Tuning a minibinder against a bacterial cofactor biosynthesis protein

The target was a bacterial dinitrogenase iron-molybdenum cofactor biosynthesis domain-containing protein, or possibly one domain of it. The site consisted mostly of loops, mixing hydrophobic and charged side chains with exposed backbone. Nothing here was measured: every structure and every effect on binding was a prediction.

Target sequence: MAHVAIPVFRSRIAPVFDSCLRVLLIHIENDHEIKRTELRFDNLSSSERIAALQRAGVTTLICGGISEVLHTMLQSSGVCTITGIAGHVEEVLAAFLANRLDEPQFYMPGRRASRERPLPDPRGSLK

The starting binder, a helical protein of 63 residues: SELERAVKAILQLFEYMMRTNPGPYRGKSLKEALKVFLKRWKGYLQPLGMDKAYKEVEKMANQ

Modelled complex:
Amino acid sequence: MAHVAIPVFRSRIAPVFDSCLRVLLIHIENDHEIKRTELRFDNLSSSERIAALQRAGVTTLICGGISEVLHTMLQSSGVCTITGIAGHVEEVLAAFLANRLDEPQFYMPGRRASRERPLPDPRGSLK
Amino acid sequence: SELERAVKAILQLFEYMMRTNPGPYRGKSLKEALKVFLKRWKGYLQPLGMDKAYKEVEKMANQ
Repeated sequence: MAHVAIPVFRSRIAPVFDSCLRVLLIHIENDHEIKRTELRFDNLSSSERIAALQRAGVTTLICGGISEVLHTMLQSSGVCTITGIAGHVEEVLAAFLANRLDEPQFYMPGRRASRERPLPDPRGSLK
Repeated sequence: SELERAVKAILQLFEYMMRTNPGPYRGKSLKEALKVFLKRWKGYLQPLGMDKAYKEVEKMANQ
């Protein structure tokens, strides 16, 4: 059983989690949406946002941007985070269920495709 | 205000992109990096109704 949270603005993924006003909560069983509800995040502090997701049993957050602080807090609480996602909510959700969120059409502007194209690094330095 | 929230959201997106995809911004001043960011993001922000906020951030980049 999985509970997926998606920050939304109208029919699209909200630009950032930190300041979003509404979060779609989707309950998934056996790779199918069972039900959905909507959480109101207006006037919530950062800690209240994390607590609300925890109380709702969220296992995965799919979002656009997120601050380093909130990202770290969510990961520390065991929430899987998929960041840098853009597009219409229904298309993003369908792609998530089909394991296709790594396709470039779902990337925020300026995000590189995830396929590897590294040239060997001749410098060899680490750090 | 709604405008201030939207401006903050755009700046938070800028920080996110500099942190997670730094290549386009490497070696640039903060203002030049912001200009690069705004150019890339203009088409994305329009469907989100952030045109006024975009213009405010654009002013900051050009000061």

The binder's first helix lay across target P15, V16 and S19 and reached the loop from G65 to E68, while its second helix met target F9, R12 and P109. Each new design was built from the best one so far, the working design, and compared with it.

Predicted affinity after E15K and R19M stood below that of the starting binder. Binder R19 had hydrogen-bonded to the backbone of target I66 and rested against E68. Methionine kept the E68 contact, but has no side-chain donor for that bond. Binder E15 had only grazed target S67, and lysine found no lasting partner. The lost bond was a plausible cause, though the two mutations were not separated.

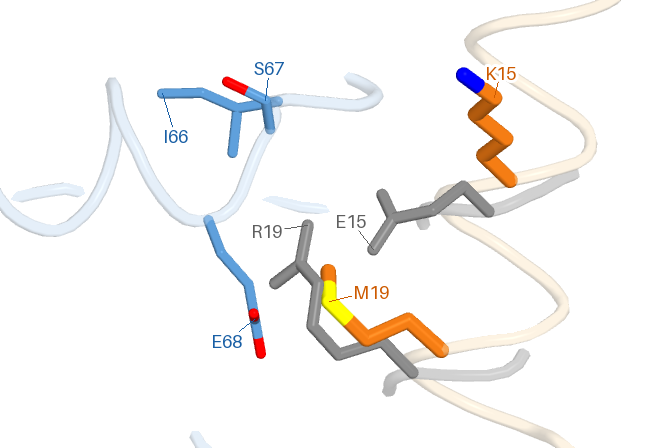
R19M and E15K beside target I66, S67 and E68, with old side chains in gray, new ones in orange and target residues in blue. Throughout, dashed lines are the polar contacts of just the one model drawn; some don't hold up in repeat predictions, and the text doesn't count them.

W41E with M50K appeared severely detrimental to predicted binding. Binder W41 had covered target M108 and P109 and hydrogen-bonded to the P109 backbone, while binder M50 had brushed target P15. The variant could not be placed on the target with confidence, so its contacts were unknown. Putting charges beside these nonpolar patches may have been costly, but neither mutation could be blamed alone.

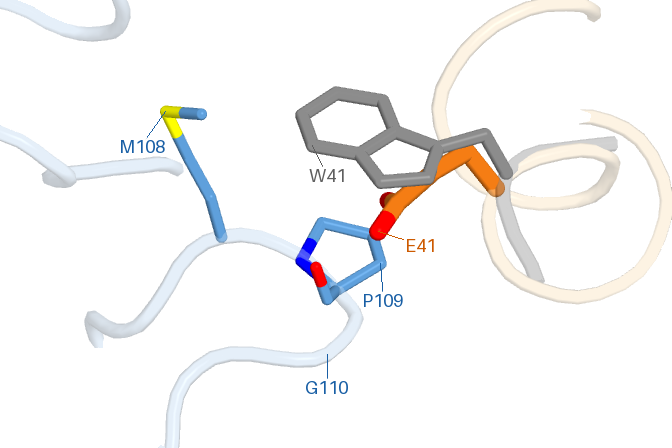
W41E near target M108, P109 and G110, with the variant laid onto the earlier design's pose.

When Y44W went into the binder, modelled affinity held. Tryptophan lay against target A86 and P109 just as tyrosine had, and binder L13 traded target P15 for M108. The larger ring reached no new partner, and the tyrosine stayed.

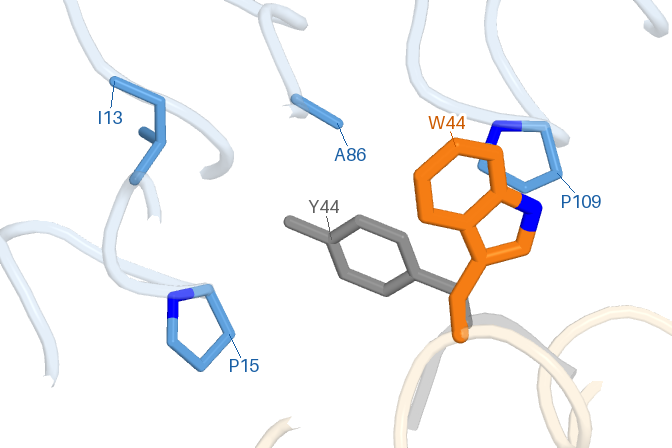
Y44W among target I13, P15, A86 and P109.

After Y16L, computed affinity stood far below that of the working design. Binder Y16 had nestled among target G65, I66, T83, G84 and M108, hydrogen-bonding to T83 and the G84 backbone. The shorter leucine reached only G65 and I66. The whole binder shifted, and its R19 let go of target I66 and E68. New contacts, including a salt bridge from binder E2 to target R10, apparently did not compensate in this design.

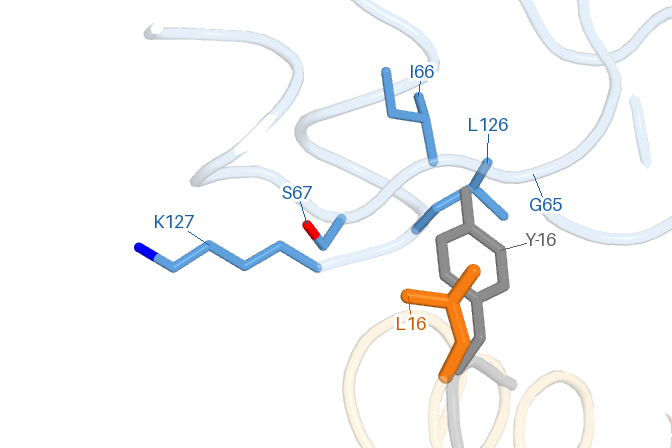
Y16L near target G65, I66 and S67, with the old binder laid onto the new pose.

P47D appeared beneficial to predicted binding. Binder P47 had leaned on target R12, whereas aspartate hardly reached it. The gains came elsewhere: the backbone of binder L48 hydrogen-bonded to target R10, and binder L13 met target M108. No salt bridge formed, so removing the rigid proline may simply have let the end of the helix settle against the target. This became the working design.

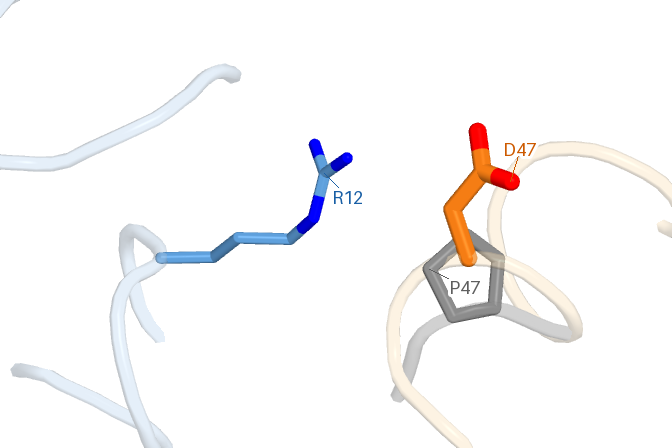
P47D beside target R12.

With Y16E in the binder, expected affinity fell steeply. Glutamate gave up all the tyrosine's partners and touched only target S67. Binder L13 also lost target P15 and M108, and new salt bridges elsewhere did not rescue the design. A carboxylate is expensive to strip of water, which probably made it a poor fit for the recess the ring had filled.

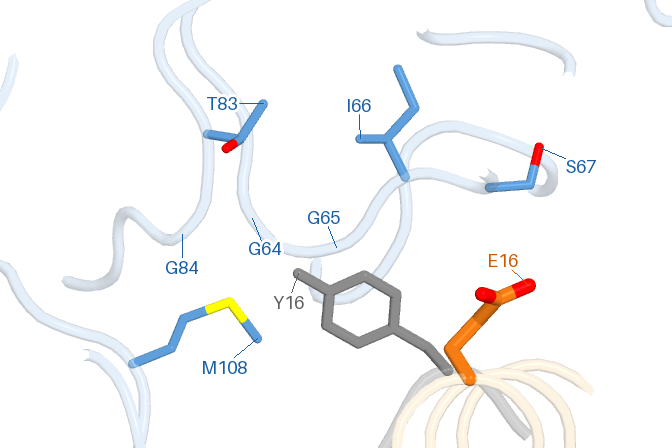
Y16E near target G65, I66, S67, T83, G84 and M108.

Predicted affinity after A6Q and E15Q stood above that of the working design. Binder A6 had made no steady contact, and glutamine there only skimmed target F9. Binder position 15 had no lasting partner before or after. Farther along the binder, the G49 backbone gained a hydrogen bond to target R10, and M50 settled against target F9. The benefit therefore looked indirect and could not be assigned to either mutation. Both were carried forward.

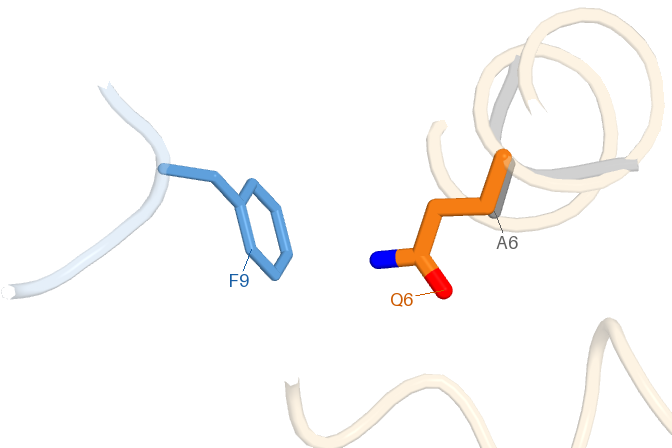
A6Q next to target F9.

R5K with R19K appeared strongly detrimental in the prediction, although both kept their positive charge. At binder position 5, lysine stayed against target L21 but lost the arginine's hydrogen bond to the S19 backbone. At position 19, it gained a salt bridge to target E68 but lost the bond to the I66 backbone. Binder Y16 also loosened against target T83 and G84. Arginine's broad guanidinium group can donate hydrogen bonds in several directions, and charge alone seemed no substitute for at least one of the pair.

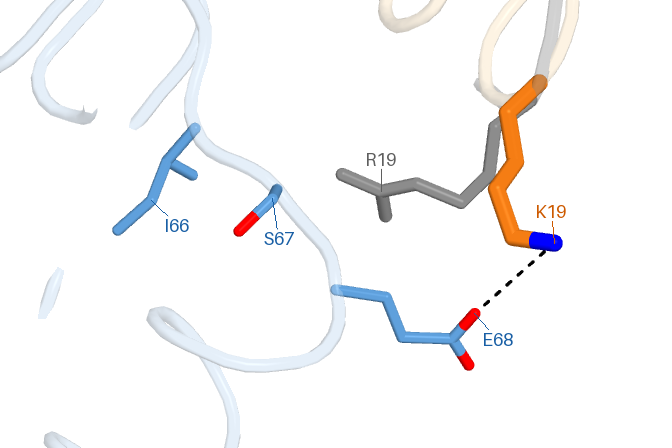
R19K beside target I66, S67 and E68.

When Y16F was introduced, modelled affinity held. Phenylalanine kept the tyrosine's packing against target G65, I66, T83, G84 and M108, but without a hydroxyl it lost the hydrogen bonds. That suggested the ring mattered more than its polar tip. The working design kept tyrosine.

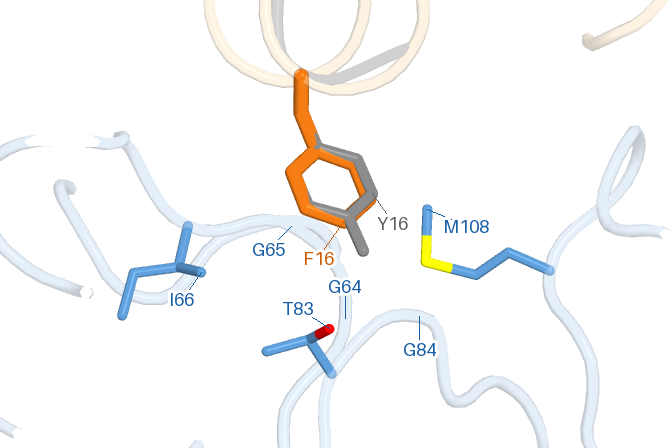
Y16F among target G65, I66, T83, G84 and M108.

After Q12M and Y16L, computed affinity stood about level with that of the working design. At binder position 12, methionine kept target V16 and exchanged the glutamine's hydrogen bond to S19 for contact with D18. Leucine again reached only target G65 and I66, and binder R19 again lost its backbone bond. Q12M, or the mutations adopted since Y16L was first tried, may have cushioned the loss. Either way, a ring at position 16 was not always required. Neither mutation was kept.

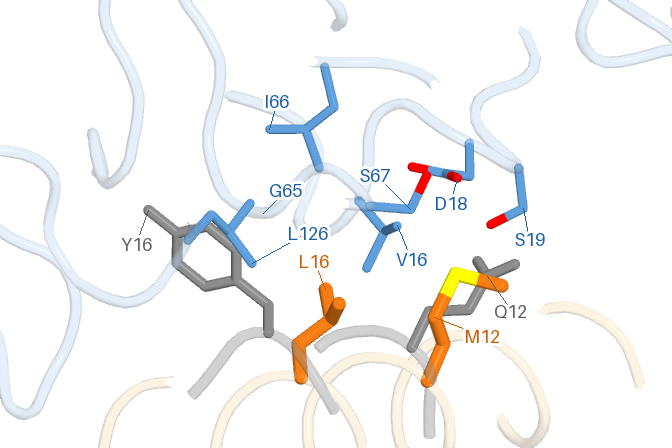
Y16L and Q12M near target V16, D18, S19, G65 and I66.

W41N appeared beneficial to predicted binding. Binder W41 had spanned target M108 and P109, though by now without its hydrogen bond. The smaller asparagine touched only P109, and binder M17 and Y44 closed in on M108. Removing the bulky ring may have made room for those neighbors. It also suggested that the trouble with W41E and M50K had come from what they introduced, more than from losing tryptophan. W41N joined the working design.

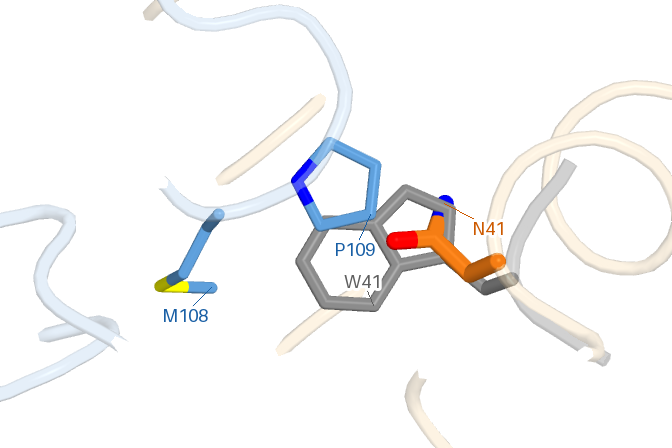
W41N beside target M108 and P109.

With A9T in the binder, expected affinity held. Alanine had sat just at the edge of target P15, V16 and S19. Threonine pressed against the first two and hydrogen-bonded to the third. Its weaker preference for helices may have offset these contacts, and it was not adopted.

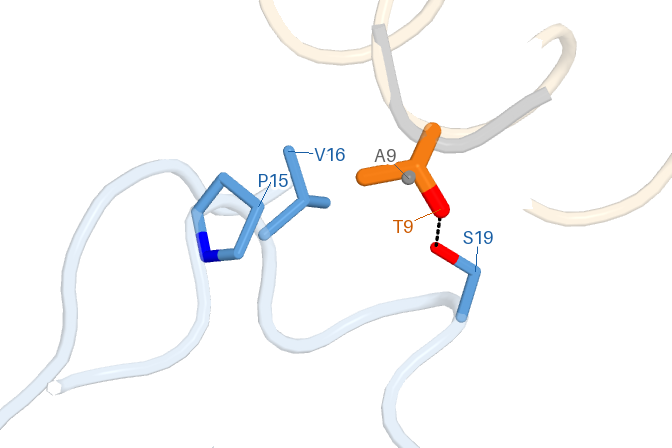
A9T facing target P15, V16 and S19.

Modelled affinity after Y44F stood level with that of the working design. Phenylalanine kept target A86, M108 and P109 and lost only P15. Together with Y44W, this implied that the patch accepted any of these aromatic rings and had little use for the hydroxyl. Tyrosine remained.

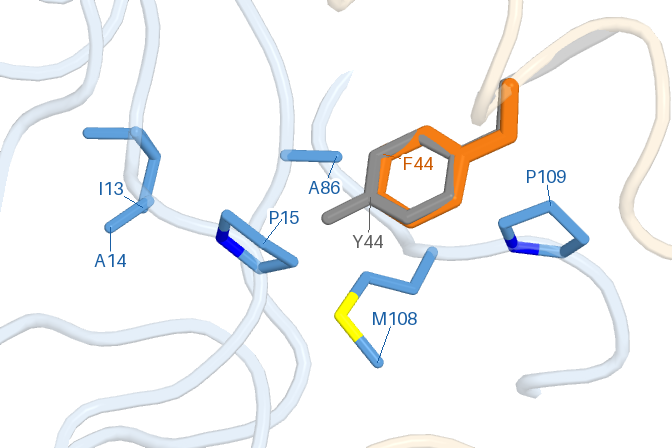
Y44F among target P15, A86, M108 and P109.

R5K with A53P appeared inconsequential for predicted binding. Lysine made lighter contact with target L21 than binder R5 had, and binder position 53 had no steady target partner as alanine or proline. Neither was kept. The tolerance of R5K pointed toward R19K as the source of the earlier drop, although the binder had changed in between and R5 no longer bonded to target S19.

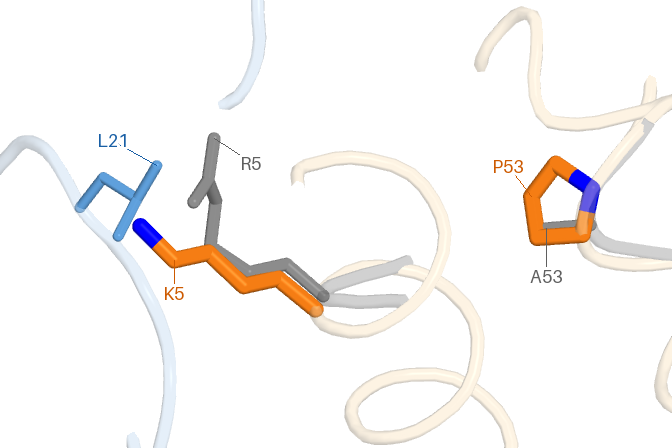
R5K and A53P, shown with target L21.

When Y16H was put in, computed affinity held. Histidine gave up the tyrosine's contacts with target T83, G84 and M108, but stayed against G65 and hydrogen-bonded to the I66 backbone. A smaller, polar ring seemed able to engage this loop in its own way, without improving enough to replace tyrosine.

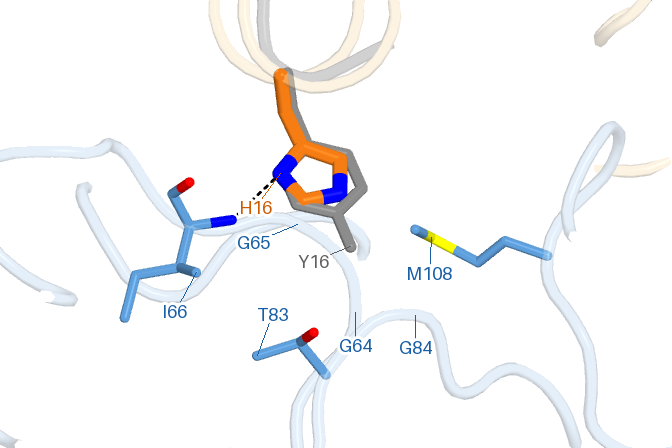
Y16H near target G65, I66, T83, G84 and M108.

After Y16F and D47R, predicted affinity stood about level with that of the working design. Phenylalanine again filled the recess by target G65, I66, T83 and G84 without hydrogen bonds. The backbone of binder position 47 bonded to target R12 both before and after, and the new arginine lay against R12 despite their like charges. This tolerance supported the idea that P47D had helped through the backbone more than through charge. The pair was not carried forward.

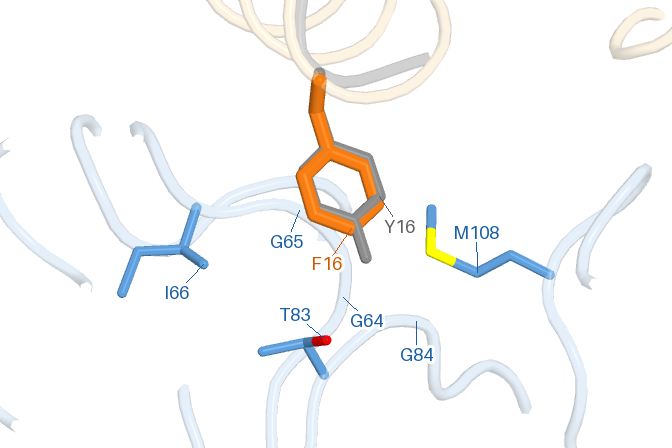
Y16F beside target G65, I66, T83 and G84.

M50I appeared inconsequential for modelled binding. Binder M50 had touched target F9 and P15, while the shorter, branched isoleucine kept only F9. Binder D47 drew against target R12, and binder Y16 lost target M108. A hydrophobic side chain on F9 seemed sufficient, and methionine stayed.

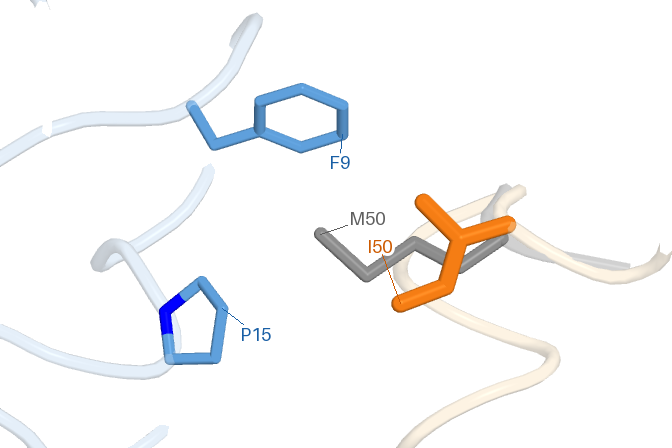
M50I next to target F9 and P15.

The best design overall carried A6Q, E15Q, W41N and P47D. It was predicted to bind far better than the starting binder, with a confidently modelled interface.

Its sequence: SELERQVKAILQLFQYMMRTNPGPYRGKSLKEALKVFLKRNKGYLQDLGMDKAYKEVEKMANQ

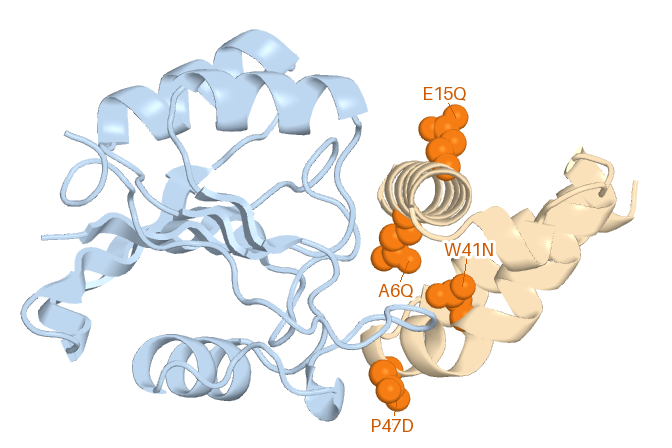
The final complex, with the target in pale blue, the binder in pale orange and side chains that differ from the start as orange spheres.

The predictions favored a ring at binder position 16, against the target's G65 loop. Tyrosine, phenylalanine and histidine all served, while leucine depended on context. They also favored keeping binder R19 by the target's I66 backbone and E68, although that evidence came from paired mutations. Around target M108 and P109, they preferred asparagine to tryptophan at binder position 41 and accepted each aromatic tried at 44.

The rest of the modelled interface relied on hydrophobic binder residues at 13, 17, 48 and 50, covering target F9, P15, V16 and M108, and on backbone hydrogen bonds from binder positions 47 to 49 to target R10 and R12. The predictions argued against proline at 47, glutamate at 16 and introducing charges at 41 and 50 together, and they gave no sign that an extra salt bridge could make up for lost packing or backbone bonds.